An antibody Fv against catechol 2,3-dioxygenase

Let us begin with a tyrosine. It sits on a strand of our target, catechol 2,3-dioxygenase from Hyphomicrobiales, and loops from both antibody chains gather around it.

Here is the target: MSAVRYFVRDVQEAIAFYTDVLEFELIAQYGPAMAIVRRGSLTLWLAGPRSSAAQPTAEGETPSAGGWNRIVLITDDLTSRQAGIEAAGCTIRVPLRTGPGGSQLVILDPSGNSIELFEEG

And here is the starting Fv: VH: QVQLVQSGAEVKKPGSSVKVSCKASGYTFSNLDVSWVRQAPGQGLEYLGIILDLIGETNYNEKFKGRVTITADKSTSTAYMELSSLRSEDTAVYYCARQVIDRSPTSAISWVWGQGTMVTVSS VL: DVVMTQSPLSLPVTLGQPASISCRSSQSLVDSSGTDFLYWFQQRPGQSPRRLIYEGFNRASGVPDRFSGSGSGTDFTLKISRVEAEDVGVYYCMQYFFLPLTFGQGTKLEIK

Computed backbone of the complex, before any changes:
Amino acid sequence: MSAVRYFVRDVQEAIAFYTDVLEFELIAQYGPAMAIVRRGSLTLWLAGPRSSAAQPTAEGETPSAGGWNRIVLITDDLTSRQAGIEAAGCTIRVPLRTGPGGSQLVILDPSGNSIELFEEG
Amino acid sequence: QVQLVQSGAEVKKPGSSVKVSCKASGYTFSNLDVSWVRQAPGQGLEYLGIILDLIGETNYNEKFKGRVTITADKSTSTAYMELSSLRSEDTAVYYCARQVIDRSPTSAISWVWGQGTMVTVSS
Amino acid sequence: DVVMTQSPLSLPVTLGQPASISCRSSQSLVDSSGTDFLYWFQQRPGQSPRRLIYEGFNRASGVPDRFSGSGSGTDFTLKISRVEAEDVGVYYCMQYFFLPLTFGQGTKLEIK
């Protein structure tokens, strides 16, 4: 099994976002420290501040959200979905763009992790 | 429905080891996260440890000072708890327990328990 | 480790009367979303524990509505509005905010 790890400020908040807004399924939860959610073949580890992975490195760096690396969710009718995403209060990082390969929208989860919604052309 | 079926009762001599099995059914292979708890006669519940098989981690109660080893076998959907250097005070019923998700979207965690395995340590 | 303290440890109750069990945690069990990682289990004589209340106040499936949980943070209460004969057993609180998991000492409920 392969997974992507996202650092989140609050595990319960993240579970609600991924399950309610992005249609992930909750697979496991380890107190407030971490949860595992899945959509299709994509497994996402939601690592909270109390998880071992979120602790500072020996050099003093604290892992956090905010990078540009992201999961990509193939999405039908992205234009319609944008309205629902805005109504849910999601931050849009890159507005809807349409190009030769399809349409892209990049949003942030509540912790600042990037998520790309992509509709094939 | 998730069910946890444990191996049968054991009688052991001090200084030996016991390995208790816990077979899970009714869920997909990918989730073998299992905790182990014991209960000495007339006493309360005591945590031994947990295997978080999905993330490849274990956590043990430090009281046991490395005497406990918890493992999982994906091919048989079975978790194991091994307790070494047995003493008479280790006489107890040993339970496996697994969290399950009862509802969504709230993180509603509940627990299912195995039937228990009596381990008696006597000379 | 988080210390869980139950009170009382022995609870004789007359049939049909209410019962109340307290559980106190040495550290807060509520996260920033307001979720309490506090669980109640019932262990009837000769049986393995079974779930009653999860996350502080949510009744597990199949648990009668005479059982309720309340409290937040460090102080939690399990109540039975009218005790029935089948309620005899030992009640445990447990926290899953931290590892290791820790349990209260248990409260033995008996019919007078």

Every structure and outcome we discuss is computed, with modelled interfaces standing in for measurements. HC and LC mark the antibody's heavy and light chains, each numbered sequentially.

Our tyrosine is target Y30. At the start, HC D33 hydrogen-bonds to it, while HC L52, HC I55 and LC Y96 lie against it. CDR-H3 follows the target strand from L26 to Q29, and CDR-L1 meets target D10 and Q12. Each round modifies the best design so far, which we call the parent, and is judged against it.

Round 1. Take LC T35S, in CDR-L1, where the threonine rests against target Q12. Predicted affinity decreases sharply, and the variant cannot be placed reliably on the target. Serine keeps the hydroxyl but lacks the methyl group, so that bit of bulk may support the contact or the loop's shape. The contacts alone hardly explain so large a loss. We keep the parent.

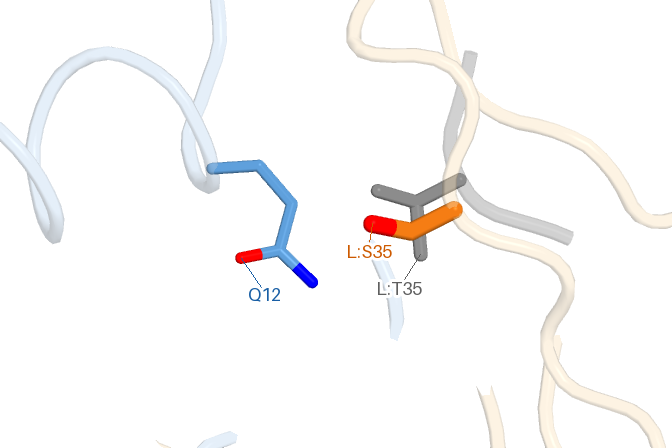
LC T35S beside target Q12, with the old side chain in gray, the new one in orange and the target in blue. Throughout, dashed lines are the polar contacts of just the one model drawn; the text goes by what most predictions agree on, which may be fewer bonds.

Round 2. Now consider HC L52K + HC Q99N. The CDR-H2 leucine touches target Y30, and the CDR-H3 glutamine hydrogen-bonds to the backbone of target Q29. Predicted binding is essentially unchanged, so the parent stays. Both contacts survive, probably because lysine's methylene groups can stand in for leucine and asparagine still offers an amide.

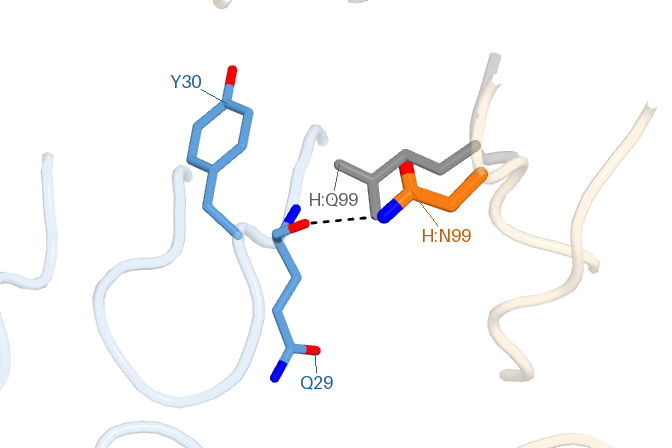
HC Q99N with target Q29 and Y30.

Round 3. HC I55Y + LC F37H changes a CDR-H2 isoleucine nestled among target Y30, M34 and W45, and a CDR-L1 phenylalanine covering target Q12, G31 and P32. The pair scores far below the parent and is dropped. No dependable binding arrangement emerges. Tyrosine may crowd the hydrophobic patch, or histidine may be too polar for its spot.

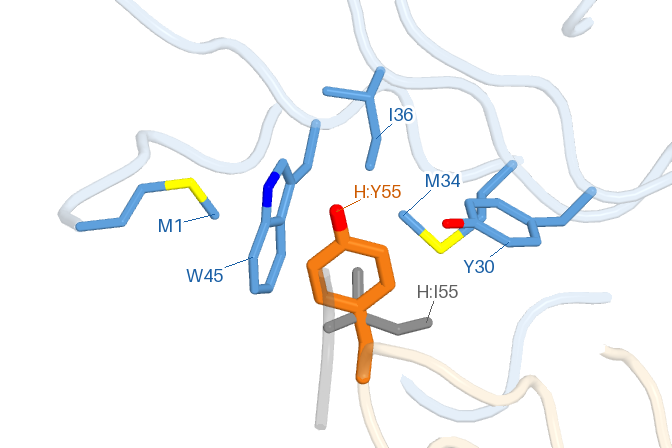
HC I55Y among target M1, Y30, M34, I36 and W45.

Round 4. With HC Q99Y + LC Y96Q, we replace the amide bonded to the backbone of target Q29 and the CDR-L3 ring that leans on target Y30. This is expected to be a much weaker binder, and the parent stands. Its position on the target is uncertain. A ring may not fit where the amide sits, and glutamine may be a poor substitute for aromatic packing, but we cannot separate the two.

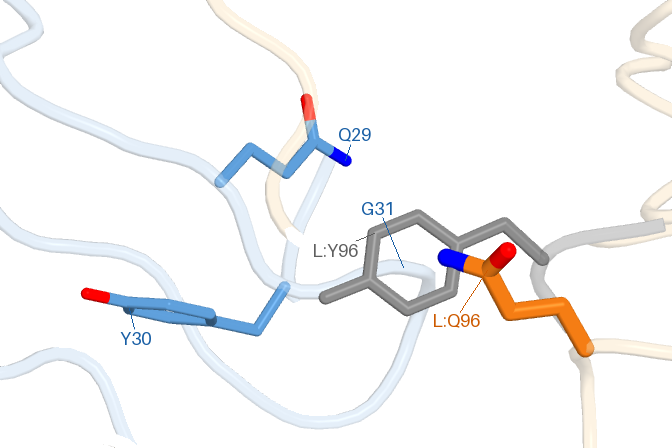
LC Y96Q near target Q29, Y30 and G31.

Round 5. HC L52P + LC F37L returns to the leucine on target Y30 and the phenylalanine over target Q12, G31 and P32. Predicted binding is greatly reduced, with no trustworthy complex to inspect. Proline could distort CDR-H2, while leucine lacks the flat face that plausibly suits a glycine-proline loop. Neither replacement goes forward.

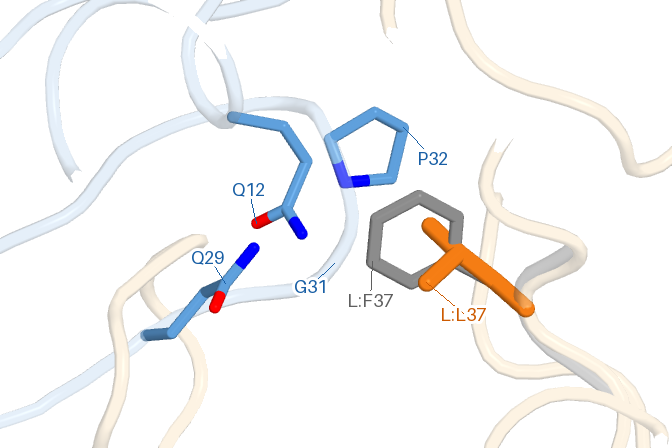
LC F37L, laid onto the parent's pose, with target Q12, Q29, G31 and P32.

Round 6. In LC T35V + LC Y96A, the outgoing threonine touches target Q12 and the outgoing tyrosine touches target Y30. The combination is expected to reduce affinity severely, and we set it aside. The modelling settles on no clear placement. Valine exchanges a hydroxyl for a methyl and alanine removes a whole ring, so either might be responsible.

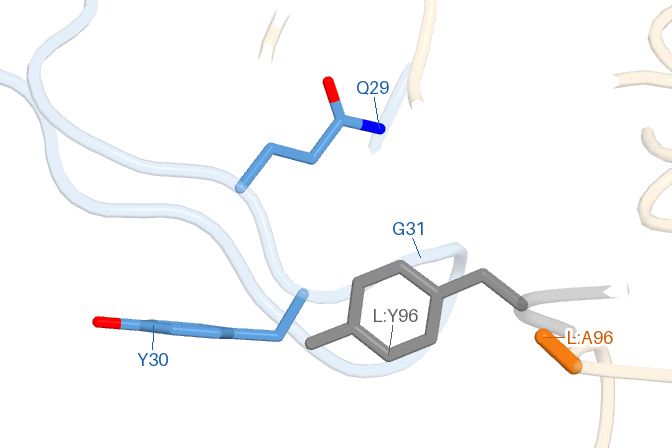
LC Y96A alongside target Q29, Y30 and G31.

Round 7. HC L52D + HC Q99Y alters the contact with target Y30 and the hydrogen bond to the backbone of target Q29. It scores far below the parent, which we retain, and its binding geometry is unresolved. Burying a carboxylate against a ring is probably costly. Tyrosine at HC 99 also appears in round 4, which makes it suspect, though neither round isolates it.

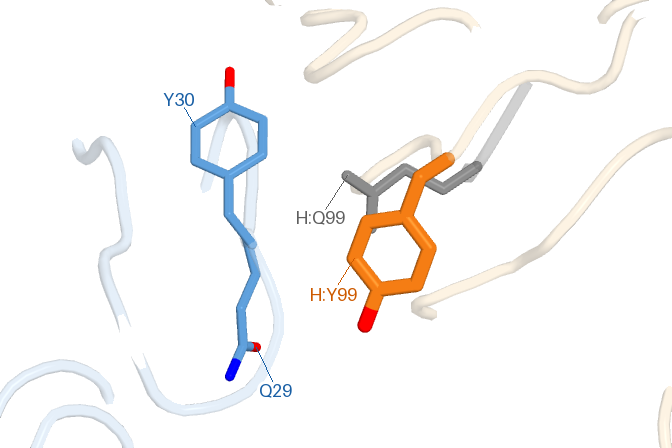
HC Q99Y, superimposed on the parent's pose, with target Q29 and Y30.

Round 8. Next is HC L54D + HC S104I. The CDR-H2 leucine lies against target I36, while the CDR-H3 serine has no consistent partner. Predicted affinity decreases steeply, and the parent remains. Without a credible complex we can only infer a cause: aspartate may be ill suited to a hydrophobic neighbour, or isoleucine may reshape CDR-H3.

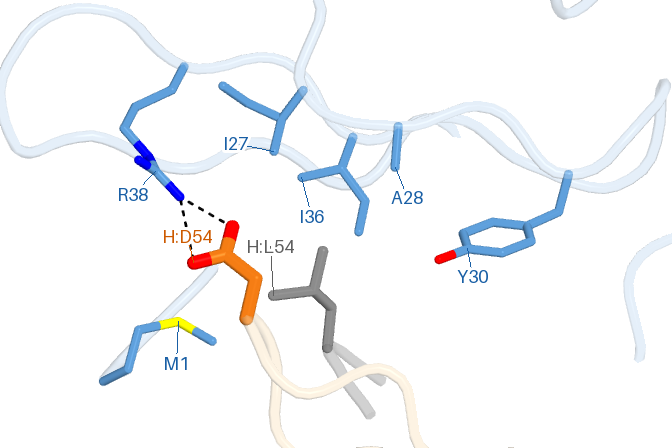
HC L54D with target M1, I27, A28, Y30, I36 and R38.

Round 9. HC L52M + HC T106K replaces the leucine on target Y30 and a CDR-H3 threonine that makes no lasting contact. Predicted binding is improved, and this becomes the parent. Methionine stays against target Y30, and lysine just grazes target D20. A flexible nonpolar chain may fit the ring better, and a positive charge may suit the nearby aspartate. The credit belongs to the pair.

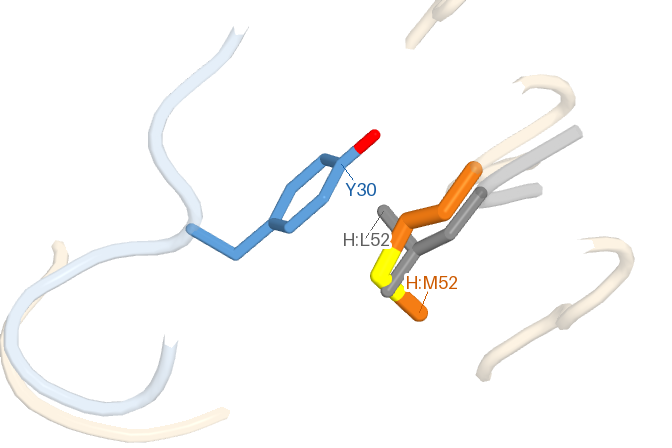
HC L52M next to target Y30.

Round 10. Turn to CDR-H1 for HC N31F, where the asparagine hydrogen-bonds to the backbone of target I27. The variant scores about level with the parent and is not adopted. Phenylalanine lies against target I27 and A28, while HC I101 loses touch with target I27. The new packing seems to roughly repay what is given up.

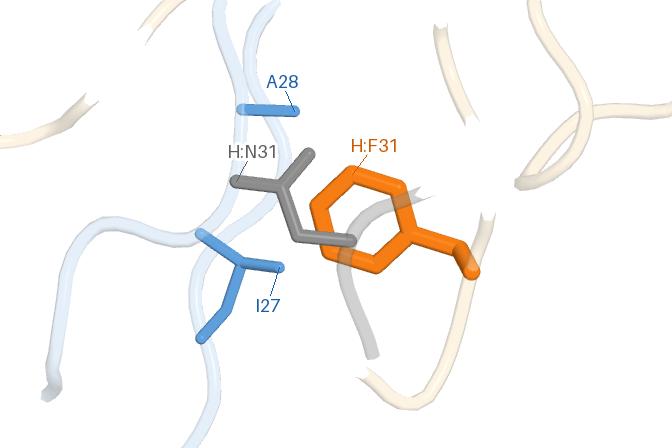
HC N31F beside target I27 and A28.

Round 11. HC I101V shortens a CDR-H3 side chain that, in this parent, spans target L26, I27 and A28. Predicted affinity hardly moves, and we keep isoleucine. Valine reaches only target L26, but HC I109 now meets that leucine too, perhaps compensating.

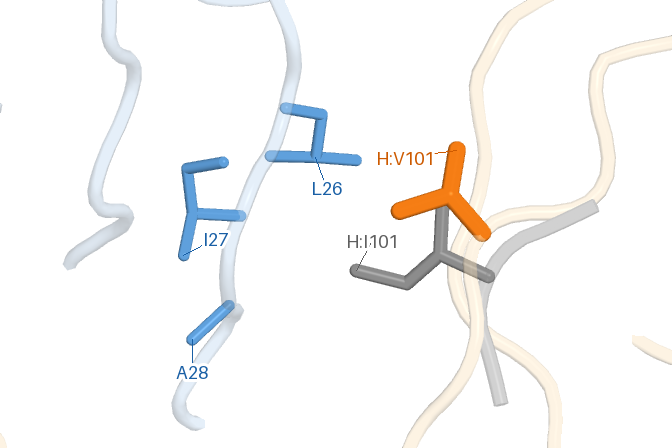
HC I101V along target L26, I27 and A28.

Round 12. LC D31T replaces a CDR-L1 aspartate lying close to target D10. It is expected to enhance affinity, and we carry it forward. Threonine hydrogen-bonds to target D10, so the likely explanation is that repulsion between like charges gives way to a polar partnership. Elsewhere, LC S33 gains a hydrogen bond to target D10 and LC F98 meets target R50, although LC T35 loses a hydrogen bond to target Q12.

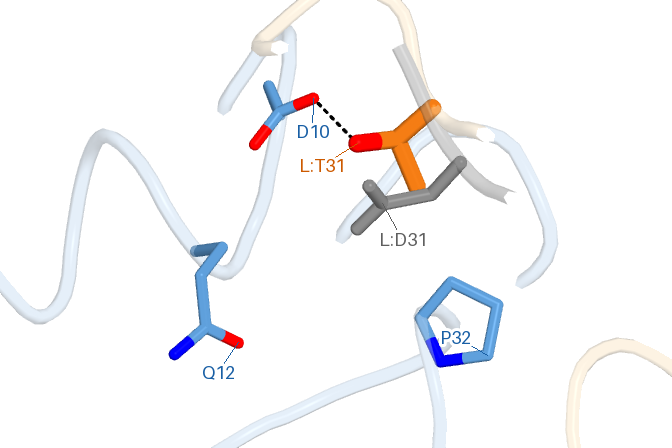
LC D31T with target D10, Q12 and P32.

Round 13. Consider HC R103Q + LC E55Y. In the parent, the CDR-H3 arginine rests against target E25 and forms a salt bridge with it, while the CDR-L2 glutamate only brushes target Q12 and Q29. Predicted affinity increases, giving us a new parent. Glutamine still touches target E25 and hydrogen-bonds to the backbone of target L26. Tyrosine lies against target Q12 and hydrogen-bonds to target Q29, and HC I101 shifts from target I27 to A28. Together, these contacts apparently outweigh the lost salt bridge.

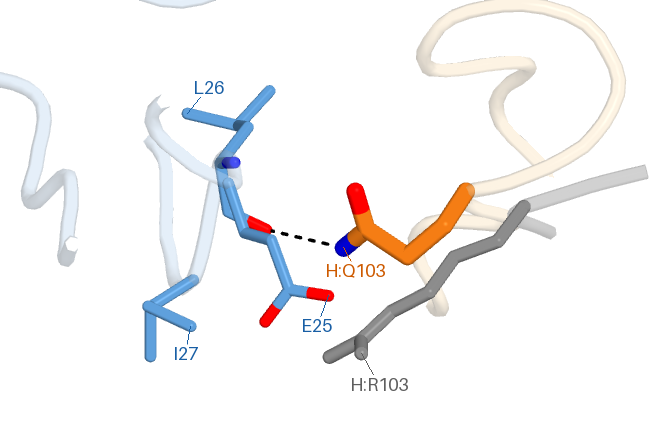
HC R103Q near target E25, L26 and I27.

Round 14. LC T35Q + LC Y55S changes residues that both touch target Q12, the tyrosine also bonding to target Q29. The variant is expected to be a weaker binder, so the parent stays. Glutamine maintains contact with target Q12, but serine finds no regular partner. Although HC I109 picks up target Q29, HC K106 loses a salt bridge to target D20 and LC S33 loses its backbone hydrogen bond to target D10. The missing ring is a plausible cause, but glutamine may contribute.

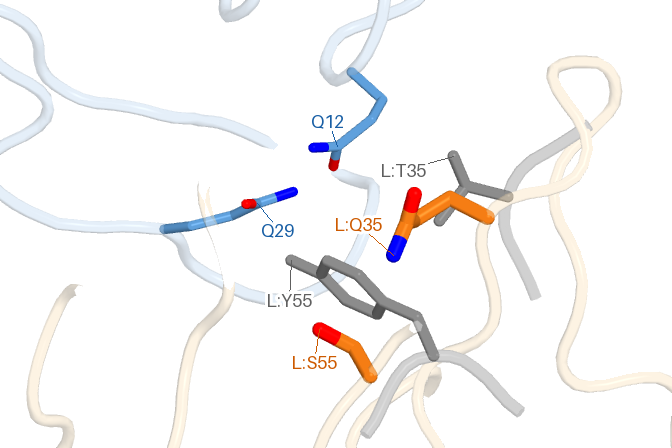
LC T35Q + LC Y55S with target Q12 and Q29.

Round 15. HC S107N replaces a CDR-H3 serine in faint contact with target L26. It scores above the parent and is kept. Asparagine settles against target L26 and hydrogen-bonds to target T19, on a helix. Its neighbour HC K106 now touches that threonine and bonds to its backbone, while HC Q103 gives up its bond to the backbone of target L26. The longer polar side chain probably helps anchor the loop to the helix.

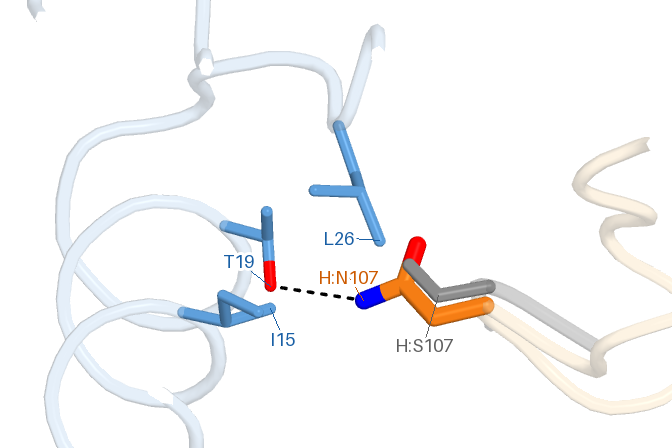
HC S107N among target I15, T19 and L26.

The best design overall carries HC L52M + HC R103Q + HC T106K + HC S107N + LC D31T + LC E55Y. It is expected to be a much stronger binder than the start, and its interface is modelled with confidence.

Here is its sequence: VH: QVQLVQSGAEVKKPGSSVKVSCKASGYTFSNLDVSWVRQAPGQGLEYLGIIMDLIGETNYNEKFKGRVTITADKSTSTAYMELSSLRSEDTAVYYCARQVIDQSPKNAISWVWGQGTMVTVSS VL: DVVMTQSPLSLPVTLGQPASISCRSSQSLVTSSGTDFLYWFQQRPGQSPRRLIYYGFNRASGVPDRFSGSGSGTDFTLKISRVEAEDVGVYYCMQYFFLPLTFGQGTKLEIK

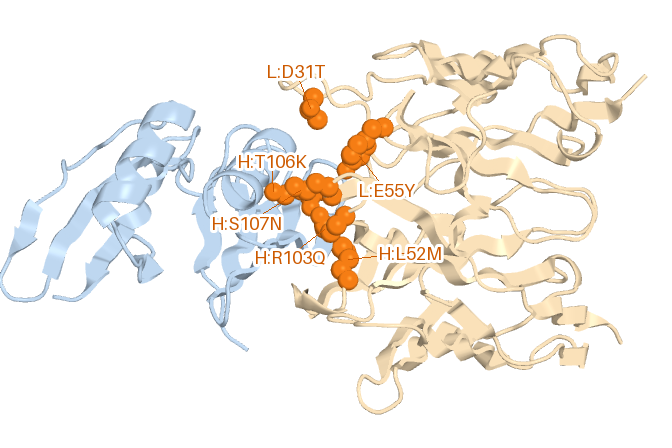
The whole final complex, with the target in pale blue, the antibody in pale orange and side chains that differ from the start as orange spheres.

So what does this target want? Around target Y30, the predictions favor a hydrogen bond from HC D33, a ring at LC 96 and a side chain with a nonpolar stretch at HC 52. Aliphatic residues at HC 54 and 55 cover target M34, I36 and W45, while LC F37 and F97 cover target P32. Much of this evidence comes from paired replacements, so individual preferences are tentative. Along the target strand, the favored designs place an amide at HC 99 and a branched hydrophobic residue at HC 101.

At the edges, the predictions favor neutral hydroxyls at LC 31 to 33 facing target D10, threonine at LC 35, tyrosine at LC 55 for target Q12 and Q29, and lysine and asparagine at HC 106 and 107 for target T19 and D20. They argue against a negative charge beside target D10, against serine at LC 35, and against combinations that strip away the central rings or put aspartate, proline or a new bulky ring into the heavy chain's contacts around target Y30.